Scientist: The target is the ATP-dependent Clp protease adapter protein ClpS: MATRPFEDDGAILEAVKLPLKPPRRYQIVLLNDDFTPMDFVVEVLMRFFGMDEAKAVAVMMAVHTQGKGVCGVYSKEVAEMKVMQVNRYARENQHPLQCQMEIV

The starting minibinder is: SEEEEDRRKIPGYVRFIRQARRELRRFGSLSPLIQRLLEEQEEKLRKVLRREGLPGEFDRLAEADQ

Colleague: All structures and binding changes here are computed predictions, not laboratory measurements.

Scientist: The first mutant is F27Y with L33Y. Binder F27 rests on target P37, and binder L33 on target V42 and V57. Is it affinity-enhancing, affinity-reducing or neutral?

Colleague: Affinity-reducing, by prediction, so the starting design remains our reference. The mutant cannot be placed reliably on ClpS. Added hydroxyls may suit these nonpolar contacts poorly.

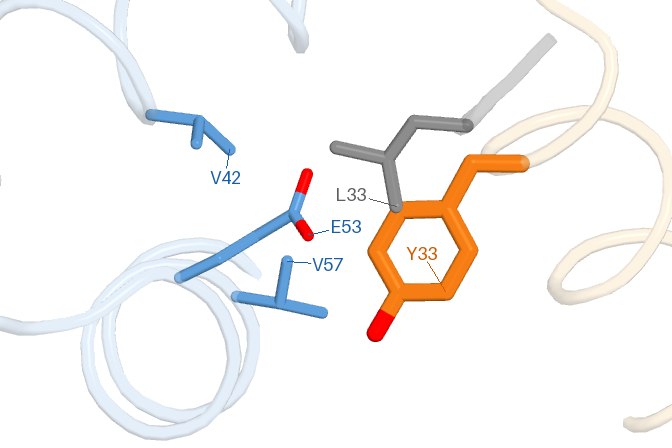
L33Y near target V42, E53 and V57, with the old side chain gray, the new one orange and target residues blue. Dashes in these pictures mark polar contacts in a single prediction; the description keeps to bonds found in a majority of the models.

Scientist: Binder Q19 touches target M38 and hydrogen-bonds to target H64 and the D33 backbone. Binder E23 lies against target P37 and M38, hydrogen-bonding to the latter's backbone. Does binding survive Q19E with E23R intact?

Colleague: No, predicted binding weakens greatly, with no dependable pose. Glutamate can accept a hydrogen bond from a backbone NH, a role arginine probably cannot fill.

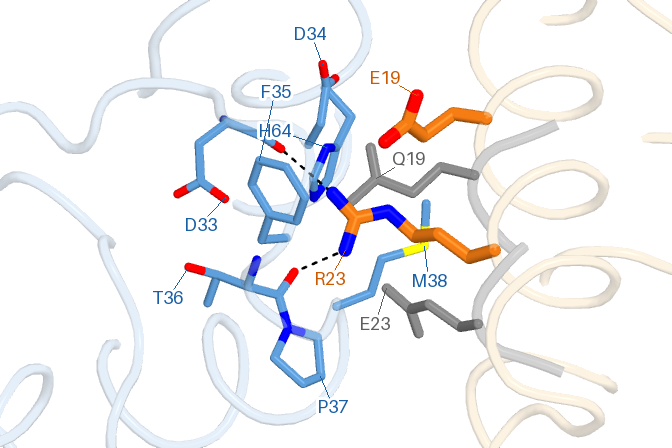
Q19E and E23R beside target D33 through M38 and H64.

Scientist: E23M with L33F changes that same backbone partner and the leucine on target V42 and V57. Is binding increased, decreased or unchanged?

Colleague: Sharply decreased, as modelled. The geometry is uncertain, but methionine lacks the carboxylate, and phenylalanine may crowd the valines.

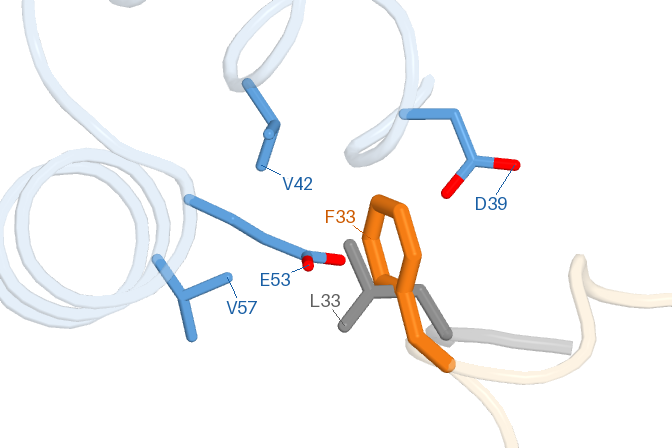
L33F near target D39, V42, E53 and V57.

Scientist: How would you classify L33E with R36Y? The leucine covers those valines, while binder R36 only grazes target E53.

Colleague: Strongly affinity-reducing in the prediction, without a clear binding mode. Plausibly, a negative charge sits badly between the valines and target E53.

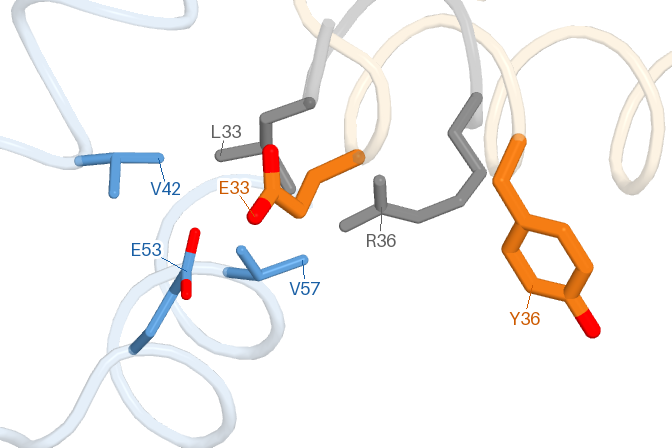
L33E and R36Y near target V42, E53 and V57.

Scientist: Does binding survive E23L with I34T? Binder E23 holds the target's M38 backbone, and binder I34 rests against target M38 and D39.

Colleague: No, it is expected to weaken greatly, and no trustworthy pose emerges. Leucine's side chain cannot hydrogen-bond, and threonine offers less nonpolar surface; either could matter.

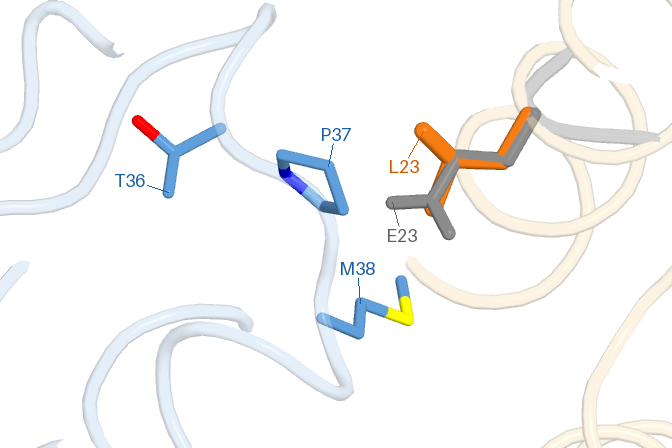
E23L, overlaid on the reference pose, with target T36, P37 and M38.

Scientist: Binder A20 touches target M38, and binder L37 touches target V57. What does A20H with L37F do to binding?

Colleague: Computed binding decreases steeply. The contacts are unresolved, though both rings may be too bulky for close packing.

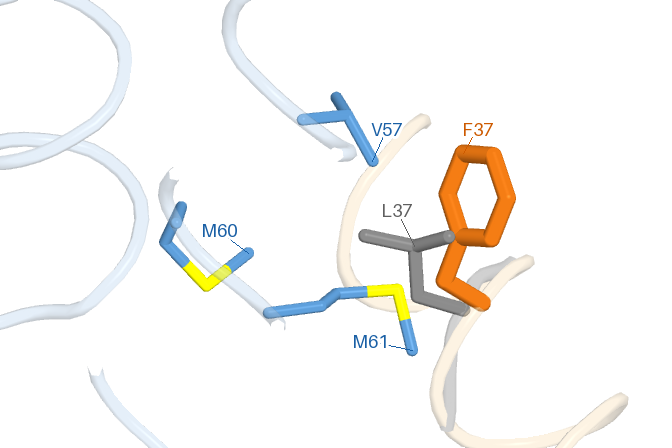
L37F, overlaid on the reference pose, with target V57, M60 and M61.

Scientist: Classify F27R with I34A. The phenylalanine meets target P37, the isoleucine target M38 and D39.

Colleague: Predicted to be strongly affinity-reducing, with uncertain placement. Alanine may leave a gap beside target M38, but this pair cannot separate the two effects.

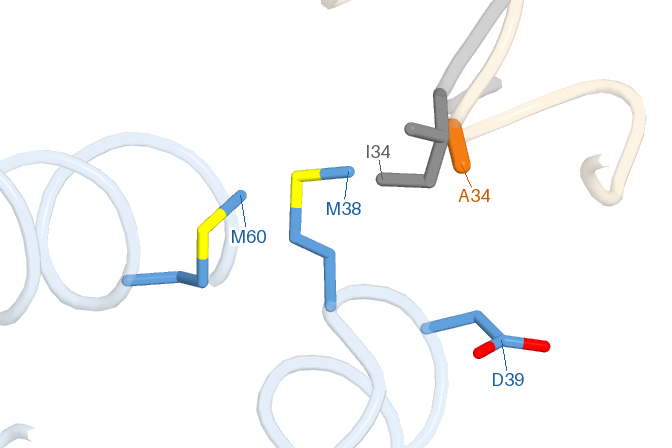
I34A near target M38, D39 and M60.

Scientist: Binder R26 hydrogen-bonds to the target's F35 backbone, and binder Q41 leans on target M61. Does binding withstand R26W with Q41F?

Colleague: No, modelled binding is much weaker, and the docking is unclear. Losing arginine's long hydrogen-bond donor could contribute.

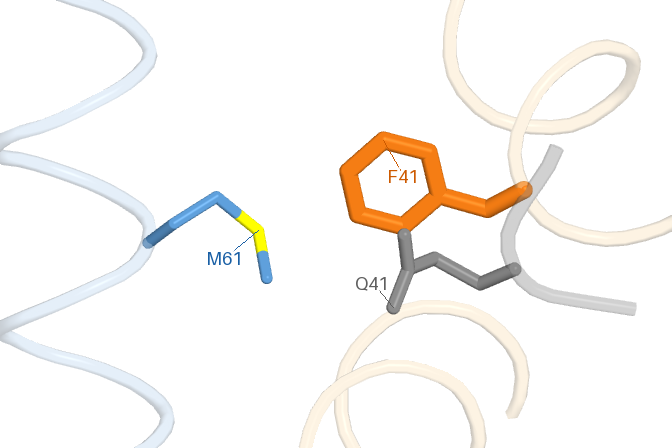
Q41F beside target M61.

Scientist: L33Y with I34L changes the neighbors covering target V42, V57, M38 and D39. Does binding rise, fall or hold?

Colleague: It is predicted to fall a long way, with no settled pose. Both replacements are largely hydrophobic, which suggests that shape matters here too.

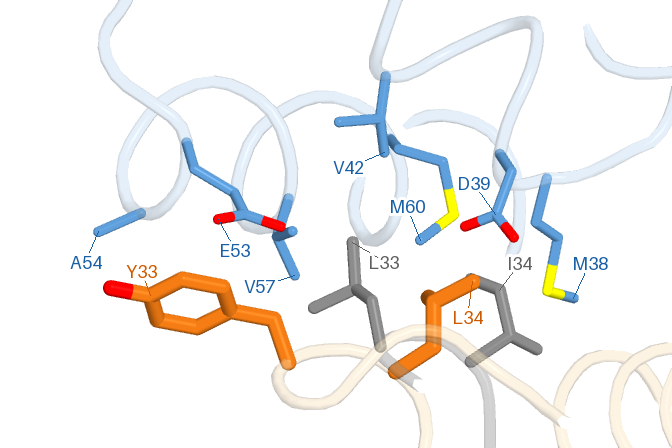
L33Y and I34L near target M38, D39, V42 and V57.

Scientist: How does Q19G with E52R classify? Binder Q19 contacts target D33, M38 and H64, while binder E52 has no lasting target contact.

Colleague: Strongly affinity-enhancing, by prediction, and both substitutions enter the reference. Binder G19 just brushes target M38, and binder R52 makes no stable contact, so these contacts do not explain the gain. Removing glutamine might let the first helix settle better, or arginine might favorably alter the binder's charge.

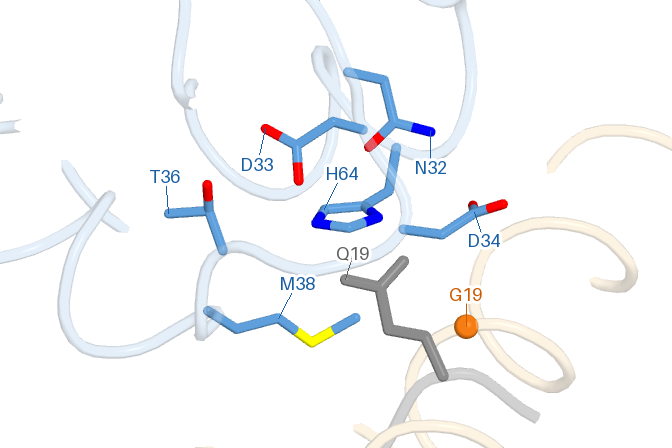
Q19G near target D33, D34, M38 and H64.

Scientist: On that reference, does binding survive E23Q with Q41H? Binder E23 still holds the target's M38 backbone, and binder Q41 meets target M61.

Colleague: No, computed binding weakens greatly. Binder Q23 keeps the packing and hydrogen-bonds to the target's T36 and M38 backbones, but binder H41 scarcely reaches target M61, and binder R26 no longer rests on target F35. The lost packing or lost charge may outweigh the added bond.

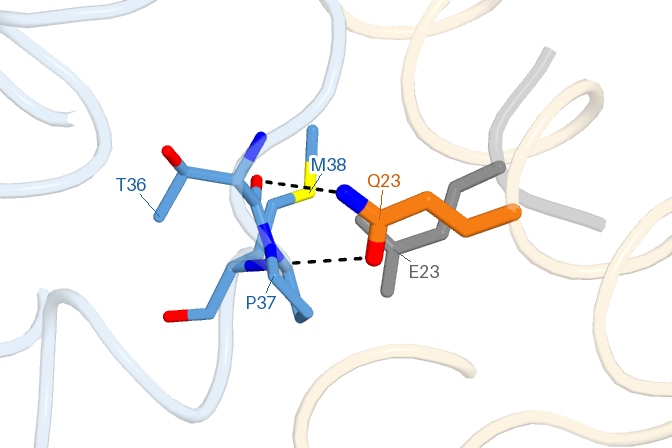
E23Q beside target T36, P37 and M38.

Scientist: Binder A20 sits against target M38, and S31, in the binder's loop, hydrogen-bonds to target D39. What is the effect of A20I with S31R?

Colleague: Greatly decreased predicted binding, with no reliable arrangement. Both sites may need small residues, consistent with the A20H mutant.

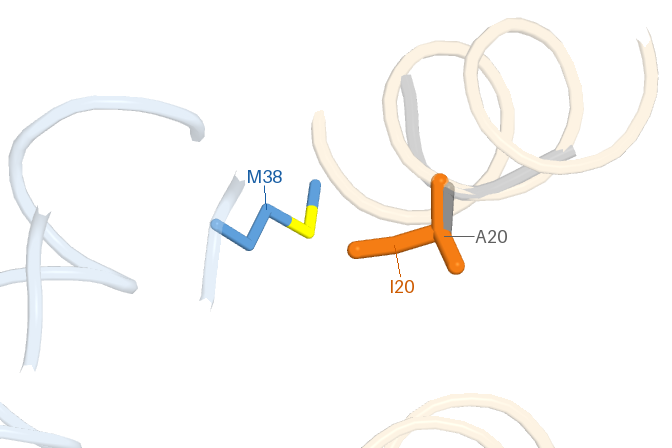
A20I, overlaid on the reference pose, with target M38.

Scientist: Classify R15K with R26E. In the reference, binder R15 skims target H64 and T65, and binder R26 lies on target F35.

Colleague: Strongly affinity-reducing, as modelled. Binder K15 makes a backbone hydrogen bond with target H64, but binder E26 loses steady contact, and the salt bridge from binder R22 to target D34 disappears. An acid is probably unwelcome near this acidic target loop.

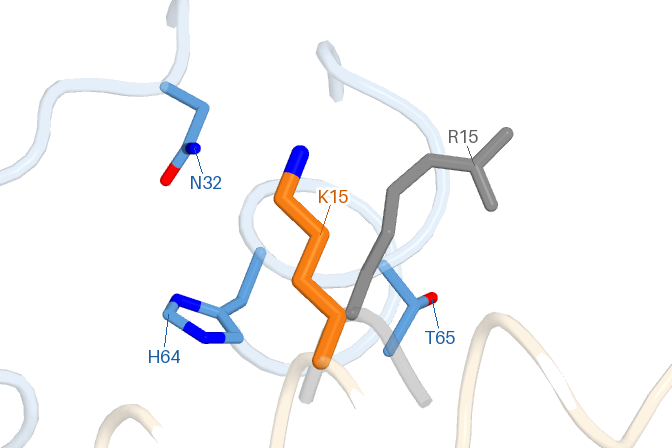
R15K near target N32, H64 and T65.

Scientist: Binder F16 nestles among target M38, M60, M61 and H64, while binder S31 bonds to target D39. Does binding survive F16A with S31Q?

Colleague: No, it is expected to be far weaker, and the pose is undetermined. Alanine would likely leave the methionine cluster unfilled, and glutamine may overshoot the aspartate.

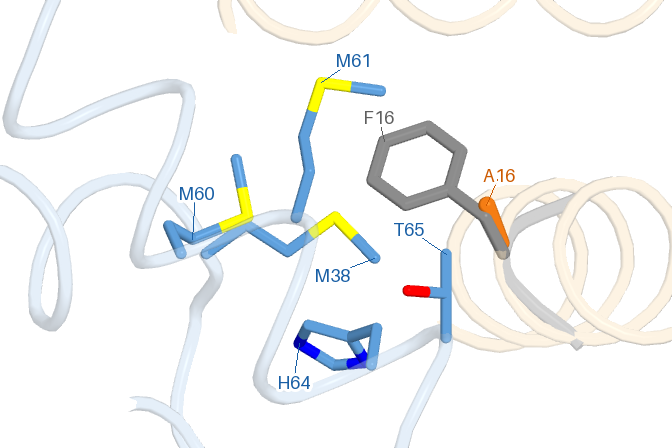
F16A, overlaid on the reference pose, with target M38, M60, M61, H64 and T65.

Scientist: Binder G12 grazes target T65, and binder E23 engages target P37 and M38. Is binding increased, decreased or unchanged by G12T with E23I?

Colleague: Heavily decreased in the prediction, with no credible placement. Losing the backbone hydrogen bond is again a plausible cause.

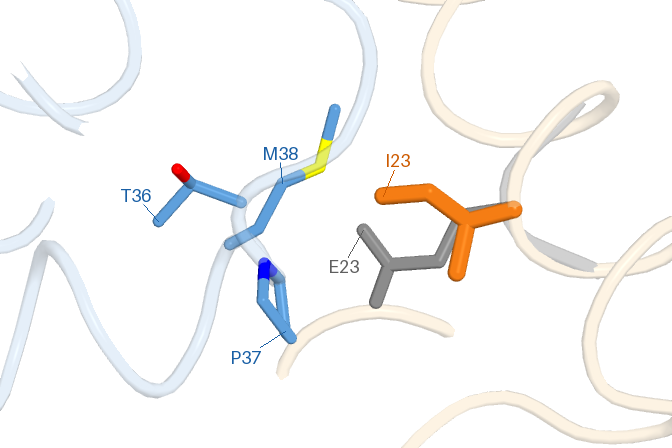
E23I, overlaid on the reference pose, with target T36, P37 and M38.

Scientist: How would you classify F27R with E39D? Binder F27 rests on target P37, and binder E39 has no persistent target contact.

Colleague: Affinity-enhancing, by prediction, so both are kept. Binder R27 still lies against target P37, while binder D39 stays out of steady contact. Arginine may combine packing with attraction to nearby target acids, though neither substitution is isolated. This also points toward I34A as the liability in the earlier F27R mutant, albeit on a different reference.

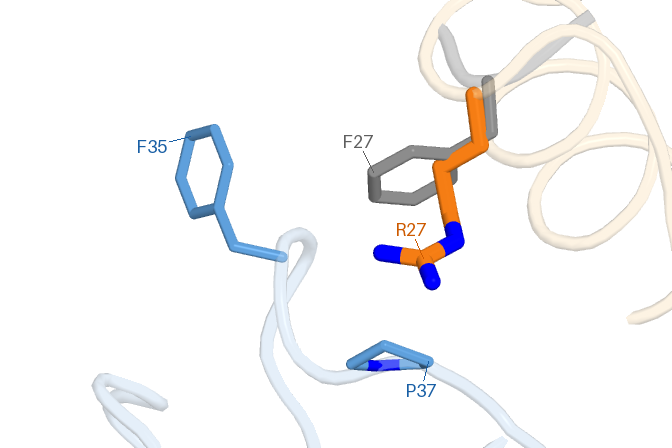
F27R beside target F35 and P37.

Scientist: Which design is best overall?

Colleague: The one carrying Q19G, F27R, E39D and E52R, predicted to bind far better than the start, with a confidently modelled interface: SEEEEDRRKIPGYVRFIRGARRELRRRGSLSPLIQRLLDEQEEKLRKVLRRRGLPGEFDRLAEADQ

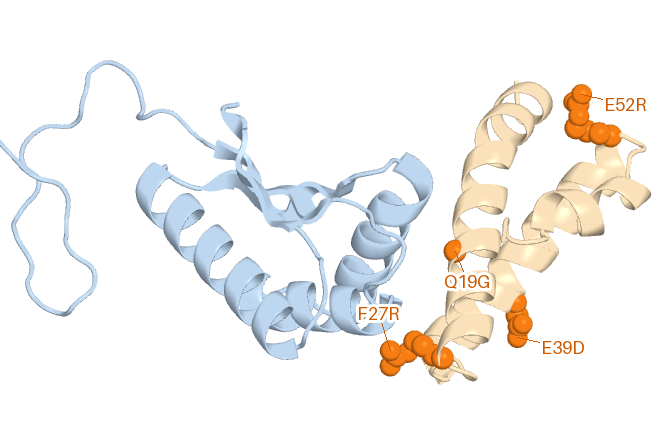
The final complex, with the target pale blue, the binder pale orange and side chains that differ from the start as orange spheres.

Scientist: What does ClpS want from a binder?

Colleague: The predictions favor a closely fitted hydrophobic center. The binder's aromatic F16 meets target M38, M60 and M61, with small A20 alongside. The binder's aliphatic L33, I34 and L37 cover target V42, M38 and V57, and binder Q41 rests on target M61.

Around that, they favor polar anchors. Binder E23, R26 and R15 hydrogen-bond to the target backbone at M38, F35 and T65, respectively. Binder R22 pairs with target D34, and the binder's small S31 sits against target D39. Glycine at binder position 19 and arginine at 27 fit the best design.

Because substitutions come in pairs, individual preferences are inferences. Still, the predictions argue against replacing binder E23, enlarging positions 20 or 31, shrinking 16 or 34, placing rings at 33, 37 or 41, or putting acids at 26 or 33.